The target is the bacterial signal transduction protein TRAP.

Target sequence: MYIVTNRIKMKKGFAEKFAPMFTKGGALQEMKGFIKVETWNIQDIEDNDELHVNMWWETLEDFEVWKNSDAFKQAHNRGDSSKDQGESPMLGSEIVVAKVETTTE

Starting binder sequence: SMSLKEKIDYLRRLVEGFEEHAGKDYLYAMGYFSLIMEALQEIDKEIEAIERRGGLSEEERREFERLKRRFRRAMYRFSKAMMKAVEEYERENQ

Backbone model:
């Protein structure tokens, strides 16, 4: 079993606001090997917020199927416009992969 | 290992995936956001190495800069959609 974590830096105040959007449900939560998603609002950070979006997967191969989905091979470019300018409260993100070695029973 | 061109092509696919899911499936889109950030860092690192040795393809540089601007615009749209969705969620929940 594996945890794939998105560590997201945000402007202060946005982790709590955005957290519910990552657990609403959708196509990813129906994929083979997806177990659950949980969001962690990281505490004691002075200058920004940090939200960890943790996904549990049965195998890395199951996650890689999503990562390499061919749904995007036929480009439907409907969203890009030069009028869409401004700043986002999302400051950065990194992905971390961990194998679950042990857990309490 | 992937060439710079292949890394830029991969980045393009990720940005397209992000645009497709932004505003519709936030967990799905956020997964692509994280992969894009990783790809940007990898490409930045490779470009720095090439520039120290001399000569980066002008075409590849323009394509990369174009994708960065496109991603920035997609992030703006995603953030607006998410803020609107938060307002709806707060009205429906206590």
């Amino acid at each position: 079993m594996y945890i794939v974590t998105n560590r997201i830096k945000m402007k202060k105040g946005f982790a709590e606001k955005f957290a519910p959007m990552f657990t609403k449900g959708g196509a990813l939560q129906e994929m083979k090997g997806f177990i659950k998603v949980e969001t962690w609002n990281i505490q004691d950070i002075e200058d920004n917020d940090e939200l960890h979006v943790n996904m549990w997967w049965e195998t890395l191969e199951d996650f890689e199927v999503w990562k390499n989905s061919d749904a995007f091979k036929q480009a439907h470019n409907r969203g890009d416009s030069s009028k869409d300018q401004g700043e986002s409260p999302m400051l950065g993100s990194e992905i971390v992969v961990a194998k679950v070695e042990t857990t309490t029973e | 290992s992937m060439s710079l061109k292949e890394k830029i092509d991969y980045l393009r696919r990720l940005v397209e995936g992000f645009e497709e899911h932004a505003g519709k499936d936030y967990l799905y889109a956020m997964g692509y956001f994280s992969l894009i950030m990783e790809a940007l860092q990898e490409i930045d690192k490779e470009i720095e190495a090439i520039e120290r040795r001399g000569g980066l393809s002008e075409e590849e540089r323009r394509e990369f800069e174009r994708l960065k601007r496109r991603f920035r615009r997609a992030m703006y749209r995603f953030s607006k959609a998410m803020m609107k969705a938060v307002e709806e969620y707060e009205r429906e929940n206590q």

All structures and outcomes here come from computational prediction, not measurement, and may not reflect real binding.

## Round 1

With L to I at position 27 and A to P at position 85, the modelled complex seems more loosely bound than the starting design, our first reference. On the second helix, L27 lies against target L28, F34, V37 and M55; isoleucine keeps V37 and M55 but otherwise turns to F22, V53 and W66. P85 leans more firmly on target M21, though proline may strain the third helix. Either edit could be responsible.

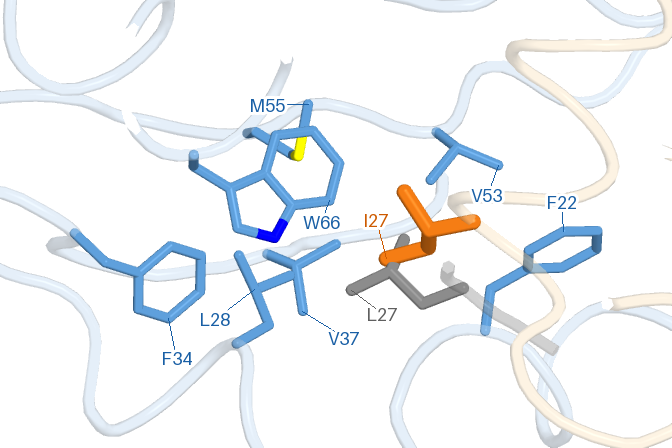
L to I at position 27 among target F22, L28, V37, M55 and W66, with the old side chain gray, the new one orange and target residues blue. Here and below, any dashes link polar atoms that lie close in one sampled model; the text follows the consensus of the predictions, so the two can differ.

## Round 2

E to Q at position 90 matches the reference in predicted binding and is not kept. The glutamate only grazes target K17, and glutamine makes no lasting contact, so this peripheral charge probably contributes little.

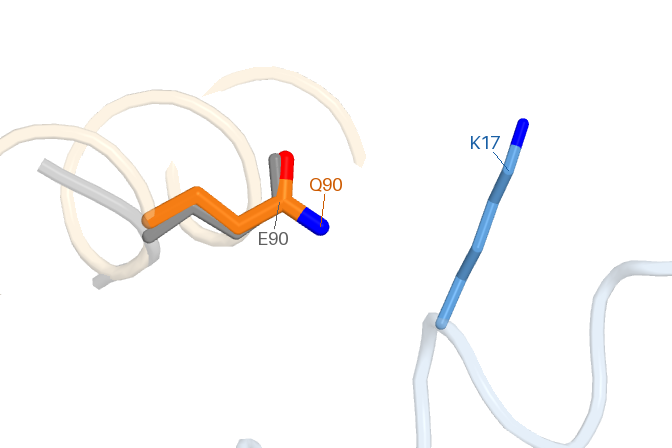
E to Q at position 90, near target K17.

## Round 3

With F to V at position 33 and M to R at position 82, the binder is predicted to perform far worse than the reference. F33 normally covers target M90, G92 and S93, while M82 nestles among target F18, M21, F22 and M90. The variant cannot be placed reliably. Shrinking one hydrophobic side chain and putting a charge in an oily patch are both plausible causes.

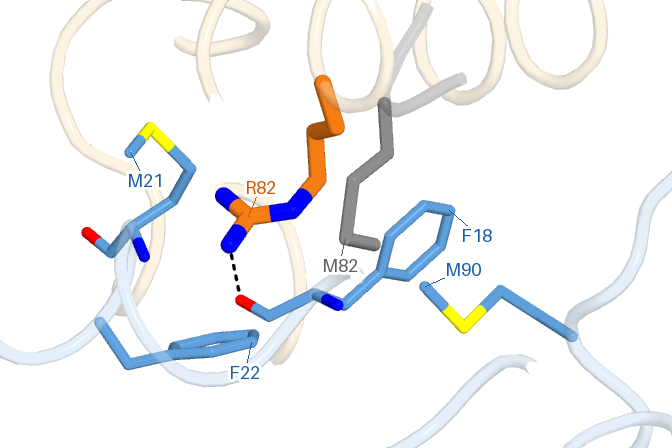
M to R at position 82, with target F18, M21, F22 and M90.

## Round 4

Y to L at position 10 leaves the predicted hold about as it was, and the reference stands. This first-helix tyrosine merely brushes target K67, and leucine gives up that contact at no evident cost.

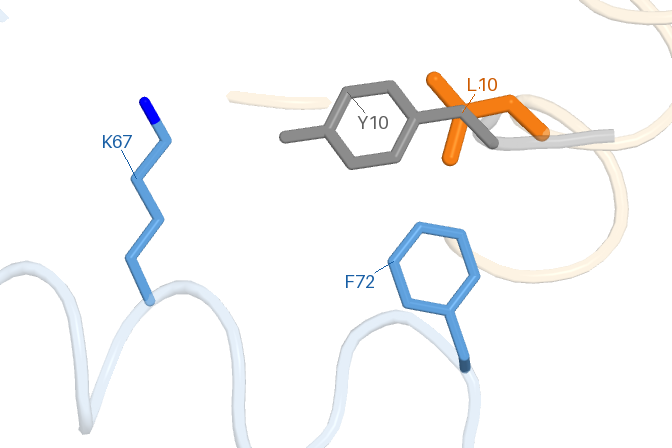
Y to L at position 10, near target K67 and F72.

## Round 5

With M to K at position 75, the modelled complex seems more tightly bound, and this becomes the reference. Methionine rests on target M90, whereas lysine just reaches target S88. The backbone of binder M30 also gains a hydrogen bond to target N6. A flexible, charged side chain may suit this edge of the interface, but the contacts do not fully explain the gain.

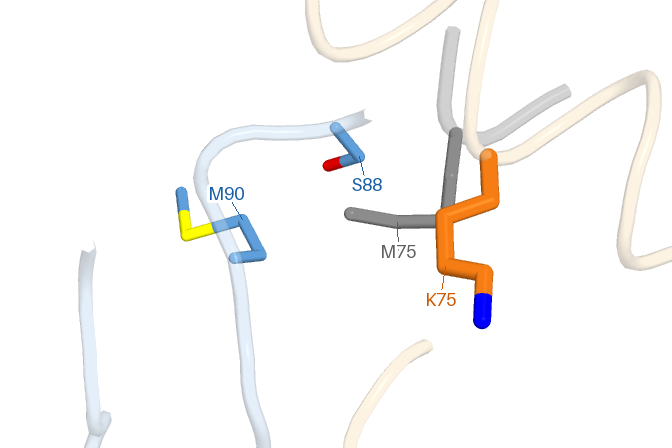
M to K at position 75, beside target S88 and M90.

## Round 6

A to F at position 29 falls far short of the reference in predicted binding. Neither residue engages the target consistently, yet the binder shifts: its R13 and D25 lose hydrogen bonds to the target backbone, and its E16 leaves target A75. The ring probably needs more room than this second-helix position offers.

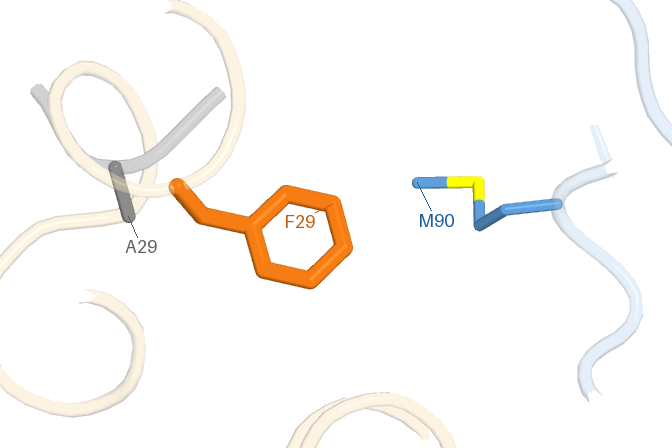
A to F at position 29, with target M90.

## Round 7

The binder with Y to R at position 76 is predicted to perform far worse than the reference. The tyrosine lies along target loop residues D84, Q85 and G86; arginine retains only D84. Although its charge looks suited to an aspartate, this loop seems to favor a broad, flat ring.

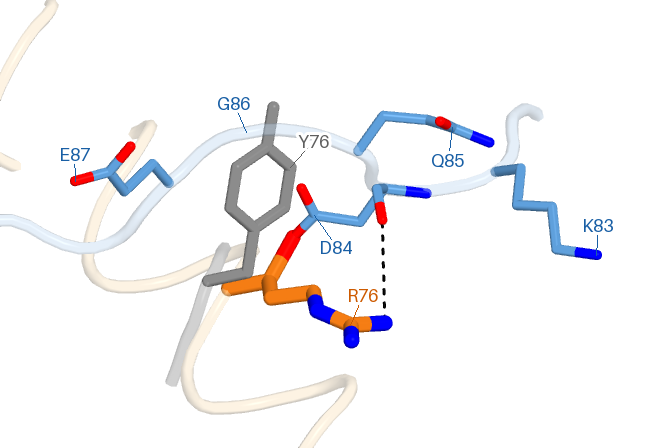
Y to R at position 76, along the target loop from K83 to E87.

## Round 8

S to V at position 34 and M to F at position 82 leave the predicted hold far looser. In the reference, S34 hydrogen bonds to target N6 and S93, and M82 fits against target F18, M21, F22 and M90. Valine removes a hydroxyl and phenylalanine adds rigid bulk, but with no trustworthy placement of the variant, their effects cannot be separated.

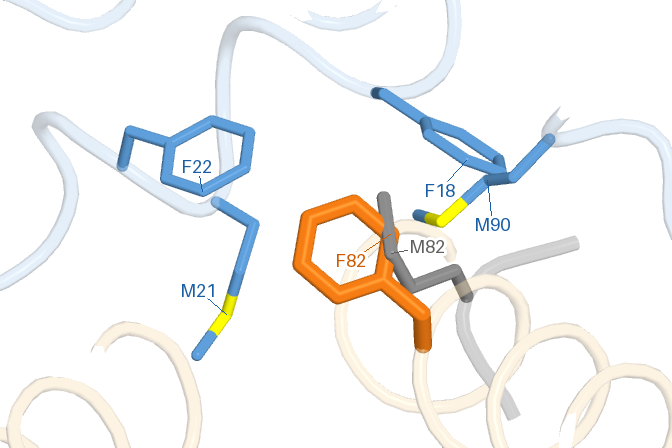
M to F at position 82, with target F18, M21, F22 and M90.

## Round 9

With K to R at position 80, the modelled complex seems just as tightly bound, so the reference keeps lysine. The edit preserves the charge, and neither side chain makes sustained contact with the target here.

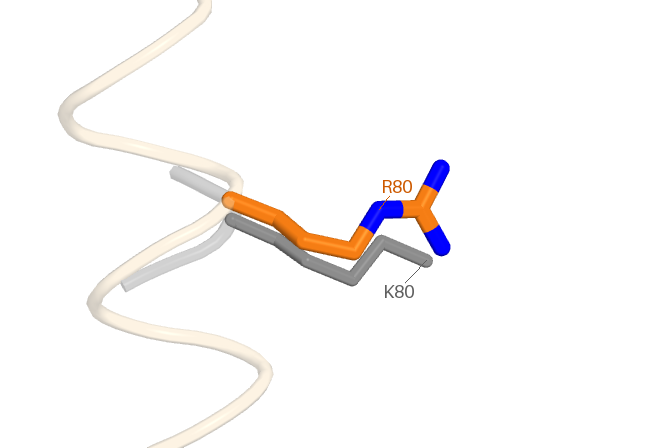
K to R at position 80, with no target residue close enough to draw.

## Round 10

S to V at position 34 with K to R at position 80 falls far below the reference in predicted binding. R80 stays clear of the target and is neutral alone, which points to the valine. V34 touches target N6 and I95 but cannot make serine's hydrogen bonds to N6 and S93. These strand residues appear to suit a small polar partner.

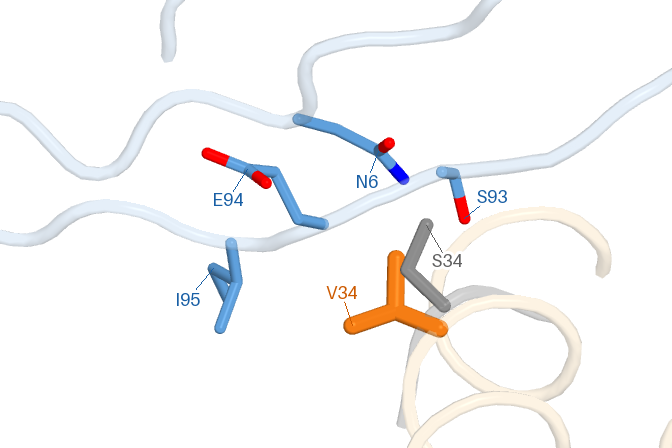
S to V at position 34, facing target N6, S93, E94 and I95.

## Round 11

With A to F at position 29 and L to R at position 35, the binder is predicted to perform worse than the reference. F29 again finds no partner, and R35 gives up leucine's contacts with target W66, K67 and I95. The drop is smaller than with F29 alone, so it need not count against the arginine.

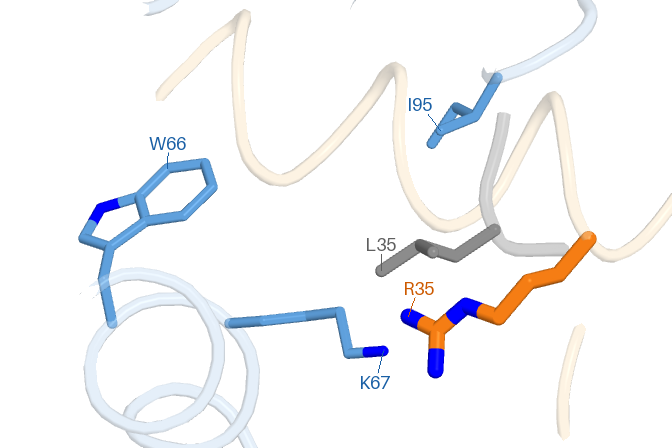
L to R at position 35, with target W66, K67 and I95.

## Round 12

K to R at position 80 and M to F at position 82 loosen the predicted hold. R80 remains out of contact, so phenylalanine is the likelier cause. It meets the same target residues as methionine, F18, M21, F22 and M90, but binder F33 loses target M90. Perhaps the stiff ring displaces its neighbors.

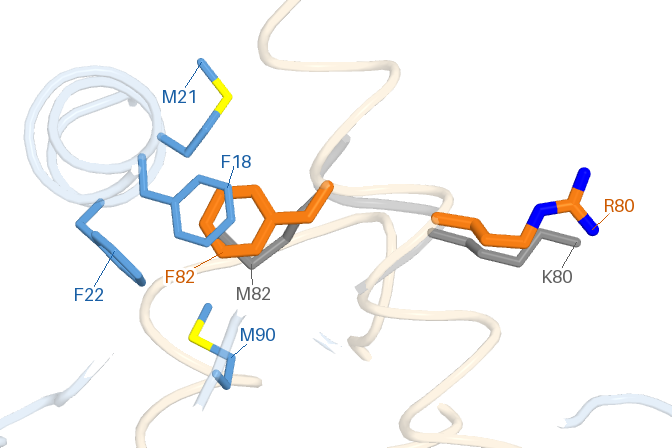
M to F at position 82 and K to R at position 80, with target F18, M21, F22 and M90.

## Round 13

With F to L at position 78 and S to D at position 79, the modelled complex seems far more loosely bound. L78 loses a glancing contact with target M90. D79 preserves serine's hydrogen bond to target S88 and its contact with P89, but brings negative charge to an already acidic loop. That could be costly, as could losing the ring; neither edit is isolated.

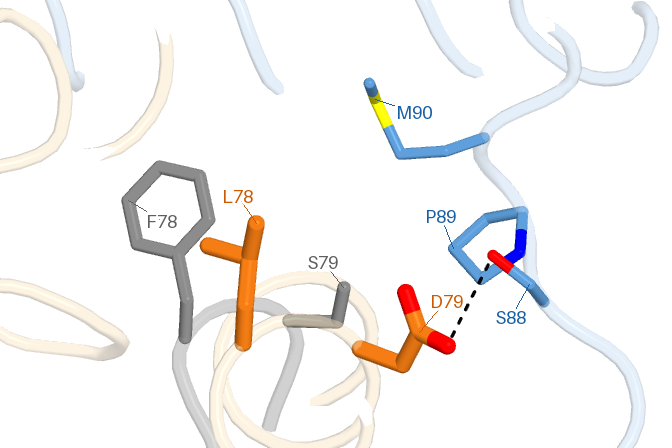
S to D at position 79 and F to L at position 78, beside target S88, P89 and M90.

## Round 14

Y to N at position 26 with L to R at position 35 outperforms the reference in predicted binding, and both edits are carried forward. Y26 leans on target M21, F22 and K24; the smaller asparagine keeps F22 and hydrogen bonds to the backbone of M21. R35 drops leucine's contacts with target W66 and I95 and stays beside K67, despite their like charges.

Nearby, binder L27 reaches target W66, binder Y28 bonds to the W66 backbone, and binder H21 meets target D70. This suggests that the second helix reseats favorably, though neither edit can take the credit alone.

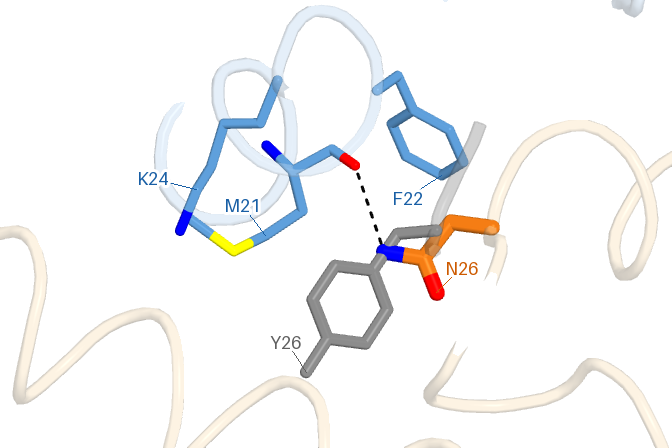
Y to N at position 26, beside target M21, F22 and K24.

## Round 15

With S to R at position 34 and Y to F at position 89, the binder is predicted to perform worse than the new reference. S34 now lies against target S93, E94 and I95 without its earlier hydrogen bonds, and arginine touches the same residues. F89 likewise keeps tyrosine's contacts with target P20 and M21. Crowding at position 34 is conceivable, but these contacts leave the loss unexplained.

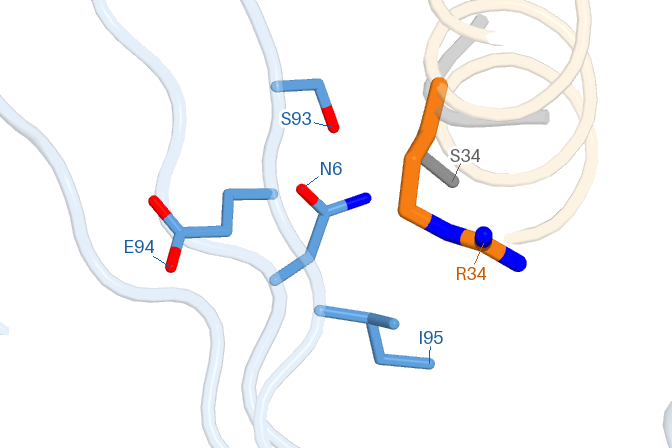
S to R at position 34, facing target N6, S93, E94 and I95.

## Round 16

K to R at position 80 and M to F at position 82, tried on this reference, leave the predicted hold far looser. K80 now forms a salt bridge with target D84, which arginine preserves. F82 keeps methionine's contacts with target F18, M21 and F22, while binder V86 loses F18. Suspicion again falls on the ring.

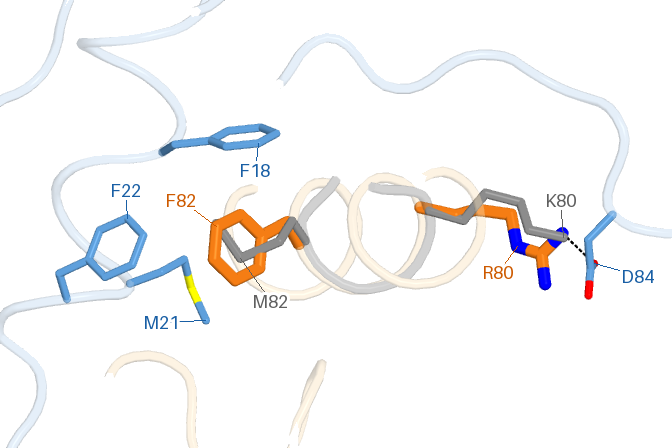
M to F at position 82 and K to R at position 80, with target F18, M21, F22 and D84.

## Round 17

With M to F at position 82 alone, the modelled complex seems far more loosely bound, so this edit suffices for the loss. The ring adds target M90 to its partners, but binder V86 loses target M21, and binder R77 loses its salt bridge with target D80. The patch probably needs methionine's flexibility as well as its hydrophobicity.

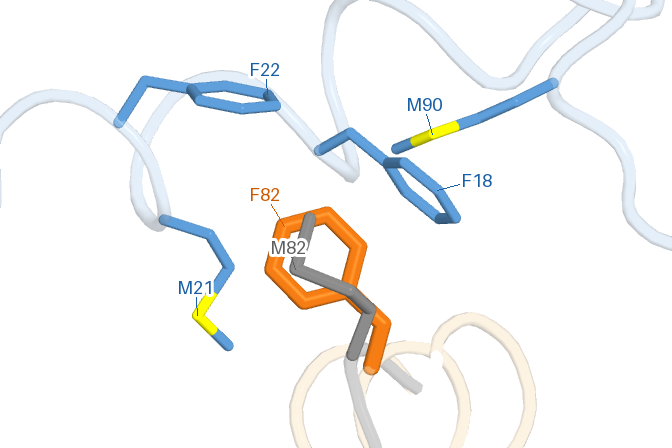
M to F at position 82, among target F18, M21, F22 and M90.

## Round 18

Y to R at position 32 with K to Y at position 75 falls far behind the reference in predicted binding. Y32 hydrogen bonds to target D70, which arginine scarcely reaches. Y75 engages target S88 and M90 much more closely than lysine, hydrogen bonding to S88 and the M90 backbone, yet binder Y28 loses its hydrogen bonds to target W66. Losses along the second helix may outweigh the new contacts, and either edit could cause them.

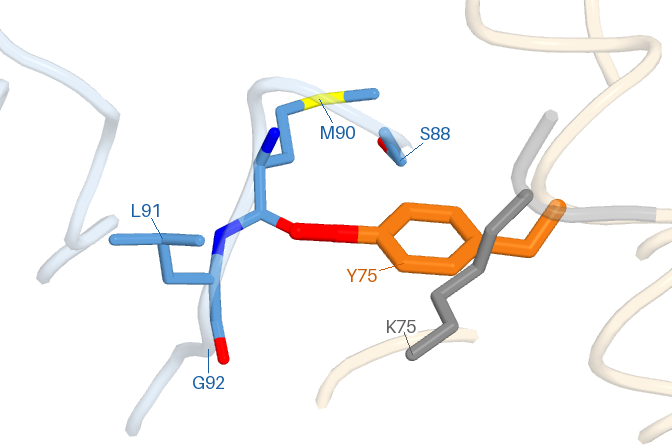
K to Y at position 75, beside target S88, M90, L91 and G92.

## Round 19

The binder with R to N at position 70 is predicted to perform worse than the reference. The arginine only skims target N77 and D80, and asparagine reaches neither. Binder R73 and R77 also lose their salt bridges with target D80, although binder E19 gains one with target R78. R70 may help hold the acidic loop against the third helix.

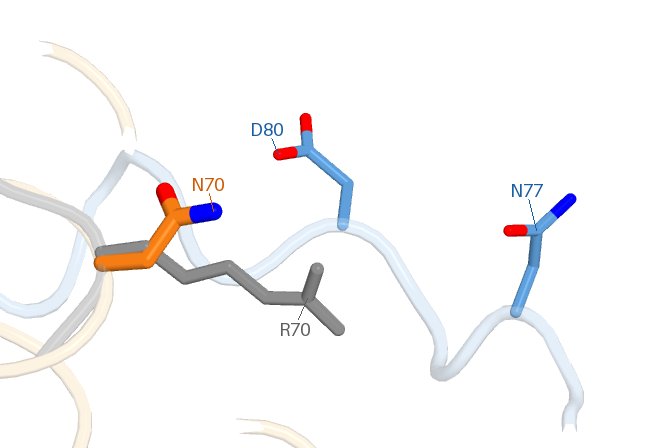
R to N at position 70, near target N77 and D80.

## What the predictions favor

The best design comes from round 14 and carries Y to N at position 26, L to R at position 35 and M to K at position 75. It is predicted to bind far better than the start, with a confidently modelled interface.

Final binder sequence: SMSLKEKIDYLRRLVEGFEEHAGKDNLYAMGYFSRIMEALQEIDKEIEAIERRGGLSEEERREFERLKRRFRRAKYRFSKAMMKAVEEYERENQ

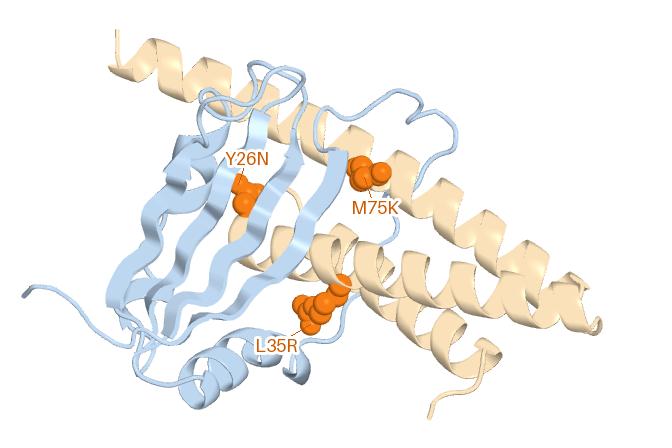
The final complex, with the target pale blue, the binder pale orange and side chains that differ from the start as orange spheres.

The predictions favor flexible hydrophobic cover for target F18, M21, F22 and M90, supplied by binder M82 alongside M30, F33, M83 and V86. On the second helix, they favor a compact polar N26, tested only alongside R35, with L27 and Y28 at target W66, Y32 bonding to target D70, and small residues at positions 29 and 34.

The target's acidic loop suits positive charge at binder positions 70, 73, 77 and 80, together with a flat ring at 76 and serine at 79. Lysine is preferred to methionine at position 75, while positions 10 and 90 tolerate the edits tried.

The clearest things to avoid are phenylalanine at 29 or 82, valine at 34 and arginine at 76. Additional contacts do not by themselves improve predicted binding, perhaps because a new side chain must also leave its neighbors well seated.